Scientist: The target is an Hpt domain-containing protein from a Calditrichota bacterium, possibly just one domain of it: MGEVLNREELMARVDNDLELLGELIELYREDAPELLEQVRKAIEEHHGPNLKHYAHTLKGAVGNFCAQRAYELAYKLEKAGAENDFSTAAQDYQALVEELQRVEQALDGLASECAAGSSV

The starting nanobody, numbered sequentially along its chain, is: QVQLVESGGGLVQPGGSLRLSCAASGFIFGLVEMGWYRQAPGKQRELVARFGPFESPNYADSVKGRFTISGDNAKNTVYLQMNSLKPEDTAVYYCNADVFLGLRSGYDVDYWGQGTQVTVSS

All structures here, and every gain, loss or lack of change, are computed rather than measured.

What do the binder edits Leu31→Ile in CDR1 and Phe54→Tyr in CDR2 do?

Colleague: They come out ahead in the prediction and give us the working design. Leu31 lies against target Gly63, Cys66 and Tyr71, whereas Ile31 only grazes Arg13 and Asn64. The ring at 54 stays on target Gln68 but trades Glu72 for Tyr71. The binder shifts, bringing its Phe29 against target Val14, Asn64 and Phe65. Burying that ring may be the benefit, though neither edit can be credited alone.

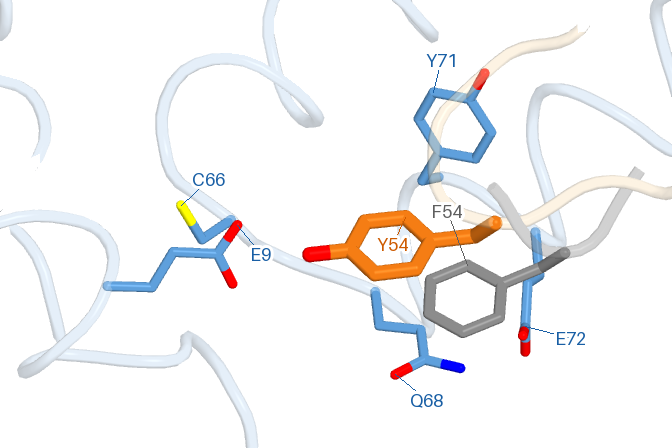
Binder Phe54→Tyr, with the old side chain gray, the new one orange, and target Glu9, Cys66, Gln68, Tyr71 and Glu72 blue. Dashes in these pictures mark polar contacts in a single prediction; the text goes by what most predictions agree on, which may be fewer bonds.

Scientist: What about Glu55→Gly in CDR2, with Phe100→Ile and Ser105→Thr in CDR3?

Colleague: That variant is predicted to be harmful. Glycine gives up Glu55's salt bridge to target Lys59 and its hydrogen bonds to Tyr71 and Tyr75. Position 100 moves from target Thr57 and Ala61 to His56 and Gly60, while 105 has no steady contact either way. The pose shifts and binder Phe29 loses some packing, so several losses could contribute.

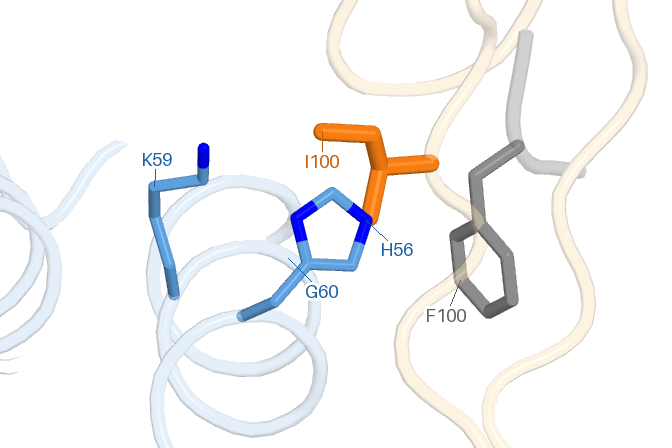
Binder Phe100→Ile near target His56, Lys59 and Gly60, with the old binder laid onto the new pose.

Scientist: And Glu33→Asp in CDR1, with Gly52→Arg and Tyr54→Arg in CDR2?

Colleague: They come out far behind, and the prediction cannot place the binder reliably. In the working design, Glu33 pairs with target Lys59, while Gly52 and Tyr54 sit by target Tyr71. A shorter acid and two long cations may fit this area poorly, but that is inference.

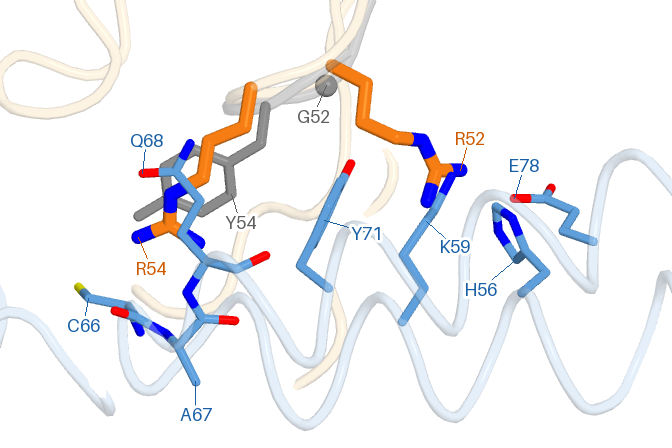
Binder Tyr54→Arg and Gly52→Arg laid onto the earlier pose, near target Lys59, Gln68 and Tyr71.

Scientist: How do Gly30→Ser in CDR1 and Pro53→Glu in CDR2 fare?

Colleague: The prediction puts them behind. Position 30 still just brushes target Asn64. Pro53 rests on target Tyr71, whereas Glu53 forms a salt bridge with Arg13 but approaches the like charge of Glu9. The new pairing may not repay that repulsion and the lost packing.

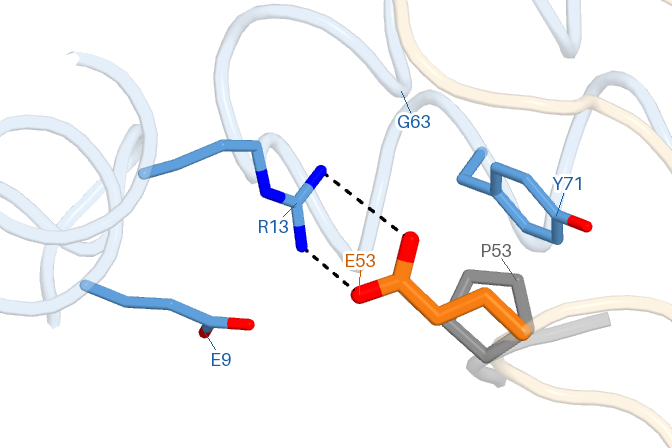
Binder Pro53→Glu with target Glu9, Arg13, Gly63 and Tyr71.

Scientist: What happens with Phe29→Asp, Tyr54→Leu and, in CDR3, Tyr107→His?

Colleague: They are predicted to be very harmful, leaving no trustworthy pose. Phe29 normally nestles among target Val14, Leu24, Asn64 and Phe65, a largely nonpolar patch where a charge would probably be costly. The binder also loses its ring at 54, so the blame cannot be separated.

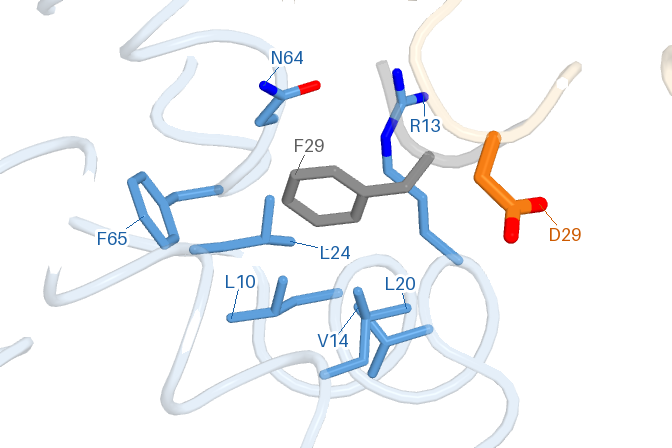
Binder Phe29→Asp with target Val14, Leu24, Asn64 and Phe65.

Scientist: Suppose Ile31→Leu and Tyr54→Phe restore the starting residues, alongside Tyr107→Glu?

Colleague: That comes out behind in the prediction. Leu31 and Phe54 recover their original contacts, but binder Phe29 leaves target Asn64 and Phe65. Neither residue at 107 has a steady partner, which suggests the reversions matter more.

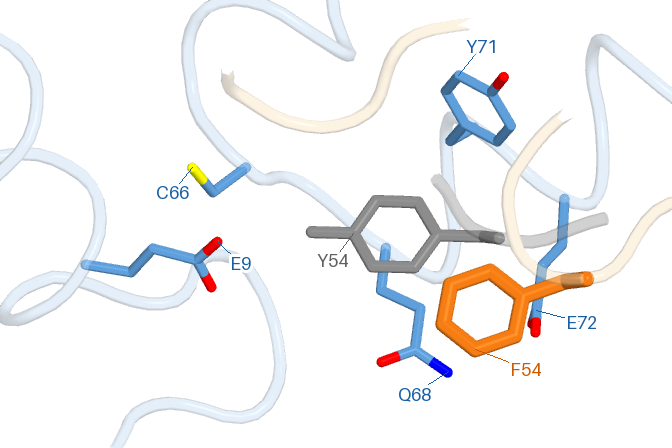
Binder Tyr54→Phe with target Gln68, Tyr71 and Glu72.

Scientist: What about Gly30→Asn with Leu103→Tyr in CDR3?

Colleague: The pair is predicted to be harmful. Asn30 gains a hydrogen bond to target Asn64, and position 103 goes from target Asp31 and Leu35 to Leu27, Tyr28, Asp31 and Ala61. However, binder Phe29 again loses packing, and Phe100 loses its backbone hydrogen bond to target Asn64. Local gains may be paid for elsewhere.

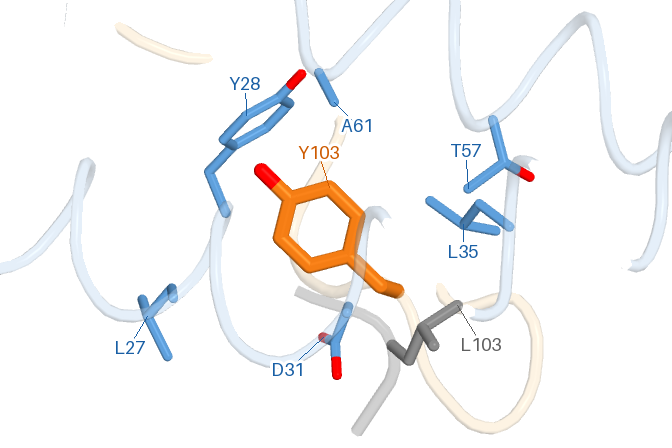
Binder Leu103→Tyr with target Leu27, Tyr28, Asp31 and Leu35.

Scientist: And Phe29→Glu, Tyr54→Trp and Tyr107→Asp?

Colleague: This variant falls behind in the prediction. Trp54 adds target Cys66 and Glu72 to the tyrosine's partners, and Asp107 gains a hydrogen bond to target His53. But Glu29 only skims target Arg13 and Asn64, and abandoning the nonpolar patch plausibly outweighs both gains.

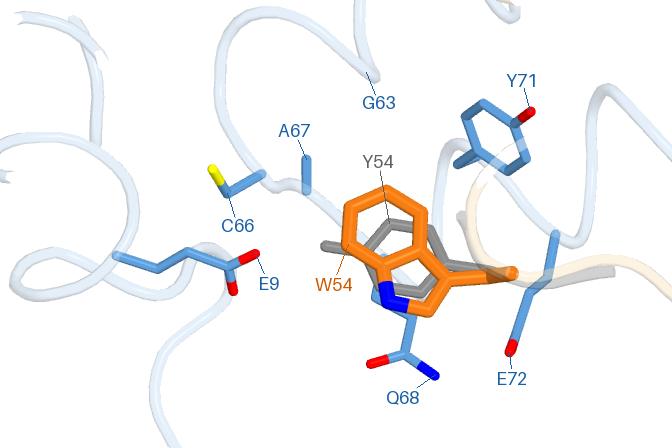
Binder Tyr54→Trp with target Cys66, Gln68, Tyr71 and Glu72.

Scientist: How about Gly30→Asn with Phe100→Tyr and Leu101→Phe in CDR3?

Colleague: Together they are predicted to be harmful. Tyr100 keeps the ring's contacts with target Thr57 and Ala61 and forms a hydrogen bond to Asp31, but loses the backbone bond to Asn64. Positions 30 and 101 remain marginal. Binder Phe29 swaps target Asn64 and Phe65 for Leu20, perhaps a poorer seat.

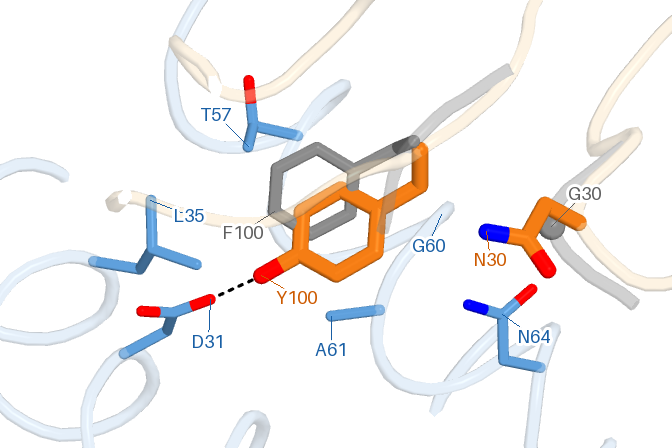
Binder Phe100→Tyr and Gly30→Asn with target Asp31, Thr57, Ala61 and Asn64.

Scientist: What do Ile28→Leu in CDR1, Leu103→Asp and Tyr107→Ser do?

Colleague: They come out behind in the prediction. Asp103 keeps the backbone hydrogen bond to target Asp31 but loses leucine's packing against Asp31 and Leu35. An acid probably suits those acidic and nonpolar neighbours poorly. Little changes at binder positions 28 and 107.

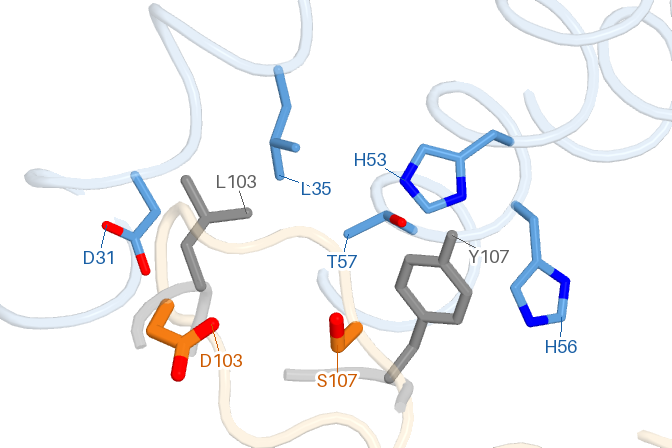
Binder Leu103→Asp and Tyr107→Ser with target Asp31, Leu35 and His53.

Scientist: What about Gly52→Leu, Phe100→Ile and, in CDR3, Asp108→Thr?

Colleague: They are predicted to be helpful, and all three join the working design. Leu52 lightly touches target Lys59 and Tyr75 as well as Tyr71. Ile100 lies against target Thr57 and Gly60, and Thr108 reaches Thr57, where the aspartate had no steady contact. The binder shifts: its Phe29 trades target Val14 and Asn64 for Leu27 and Ala61, its Ile31 gains a backbone hydrogen bond to Asn64, and its Glu55 loses the salt bridge to Lys59. Ile100 also appeared in a variant that fell behind, so the benefit may depend on the combination.

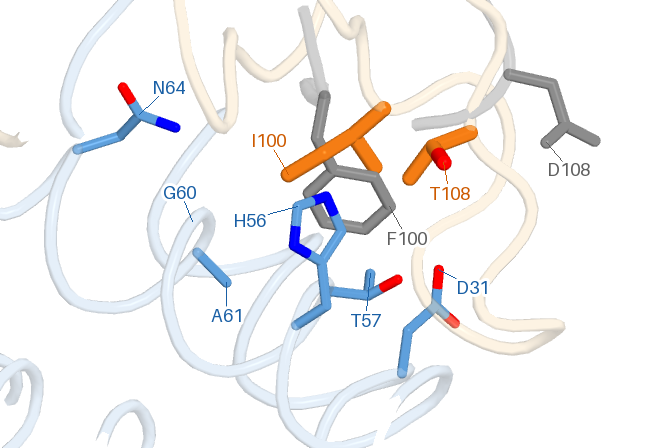
Binder Phe100→Ile and Asp108→Thr with target Thr57, Gly60, Ala61 and Asn64.

Scientist: And Ile28→Ala, Tyr54→Phe and, in CDR3, Arg104→Tyr?

Colleague: The prediction puts them far behind. Arg104 forms a salt bridge with target Asp31, bonds to the Glu30 backbone and lies along Glu34, while tyrosine keeps only packing against Asp31. Binder position 28 stays peripheral, and Phe54 still meets target Gln68 and Tyr71. Losing the cation beside this acidic stretch is a likely cause, though it is not isolated.

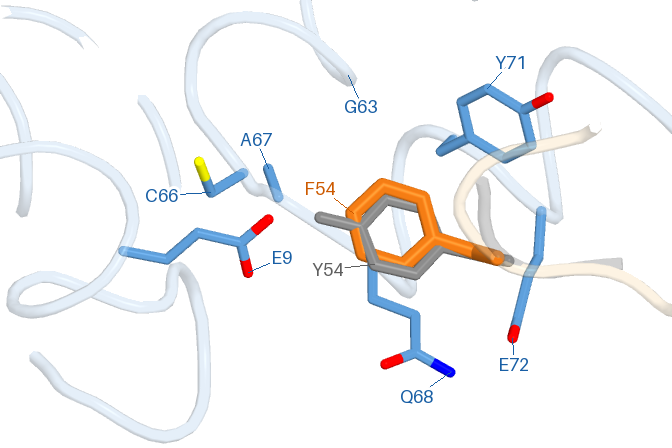
Binder Tyr54→Phe with target Glu9, Cys66, Gln68 and Tyr71.

Scientist: What happens with Val32→Pro, Glu55→Pro and Leu103→Pro, one in each CDR?

Colleague: They are predicted to be very harmful, and no dependable complex emerges. In the working design, Val32 covers target His56 and Gly60, Glu55 meets target Tyr75, and Leu103 meets target Tyr28 and Asp31. Proline restricts the backbone and removes its amide hydrogen, so the loops may be distorted.

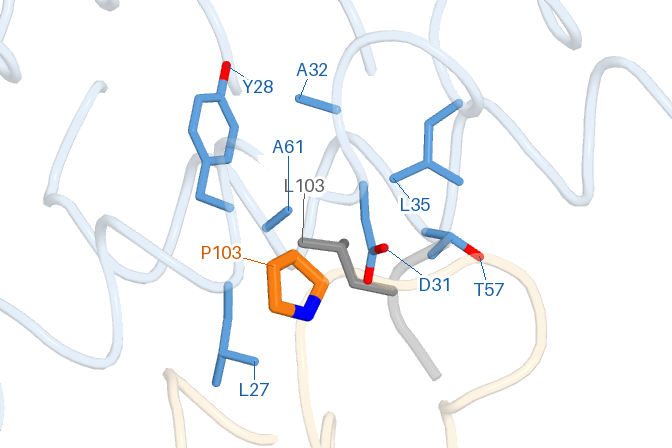
Binder Leu103→Pro with target Leu27, Tyr28, Asp31 and Leu35.

Scientist: How do Phe29→Leu, Glu33→Leu and Thr108→Phe fare?

Colleague: They come out far behind in the prediction, with the binder's placement uncertain. The edits shrink the side chain lying among target Leu24, Leu27, Tyr28, Ala61 and Phe65, remove the acid paired with Lys59, and add bulk beside Thr57. Any of these could be responsible.

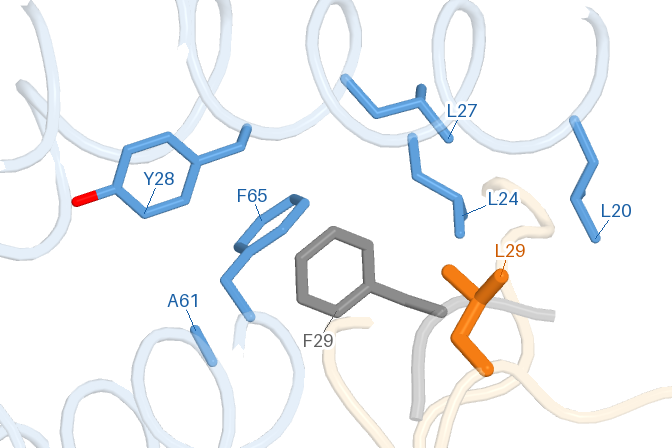
Binder Phe29→Leu laid onto the earlier pose, near target Leu24, Leu27, Tyr28 and Phe65.

Scientist: What about Gly102→Ser, Ser105→Thr and Tyr107→Glu, all in CDR3?

Colleague: They come out ahead in the prediction and are kept. Ser102 and Glu107 gain glancing contact with target Thr57 and His53 respectively, while Thr105 brushes target His53 and Tyr54 as the serine did. Binder Glu33 also no longer sits near the like charge of target Glu78. These small changes do not clearly explain the gain.

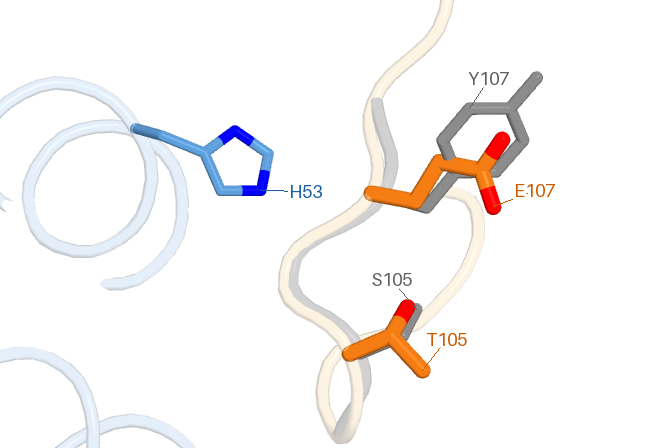
Binder Ser105→Thr and Tyr107→Glu with target His53.

Scientist: Which design is best overall?

Colleague: That last variant, which comes out far ahead of the start and has a confidently predicted interface. It carries Leu31→Ile, Gly52→Leu, Phe54→Tyr, Phe100→Ile, Gly102→Ser, Ser105→Thr, Tyr107→Glu and Asp108→Thr.

Its sequence is: QVQLVESGGGLVQPGGSLRLSCAASGFIFGIVEMGWYRQAPGKQRELVARFLPYESPNYADSVKGRFTISGDNAKNTVYLQMNSLKPEDTAVYYCNADVILSLRTGETVDYWGQGTQVTVSS

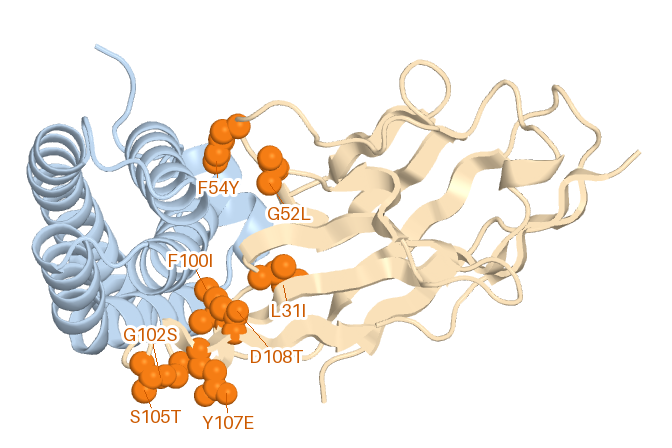
The whole final complex, with the target pale blue, the binder pale orange and side chains that differ from the start as orange spheres.

Scientist: So what does this target want from a binder?

Colleague: Every edit came in a group, so preferences at single positions are inferred. In CDR1, the predictions favor phenylalanine at 29 against the target's nonpolar Leu24, Leu27, Ala61 and Phe65. Beside it, Ile31 offers its backbone to target Asn64, a compact Val32 covers target His56 and Gly60, and Glu33 pairs with target Lys59.

In CDR2, they favor Pro53 and Tyr54 around target Tyr71, with the binder's tyrosine also hydrogen bonding to target Glu9, and Glu55 against target Tyr75. The framework's Asn73 and Asn76 add hydrogen bonds to target Arg13.

In CDR3, they favor the modestly sized Ile100 and Thr108 against target Thr57, in company with Leu52 from CDR2. They also favor a nonpolar leucine at 103 by target Tyr28, arginine at 104 along the acidic Asp31 and Glu34, and the polar set of Ser102, Thr105 and Glu107 at the binder's rim.

They disfavor variants with acids at binder positions 29, 53 or 103, arginines at 52 and 54, or several new prolines in the loops. A new hydrogen bond or salt bridge tends not to pay when binder Phe29 loses its contact with target Phe65.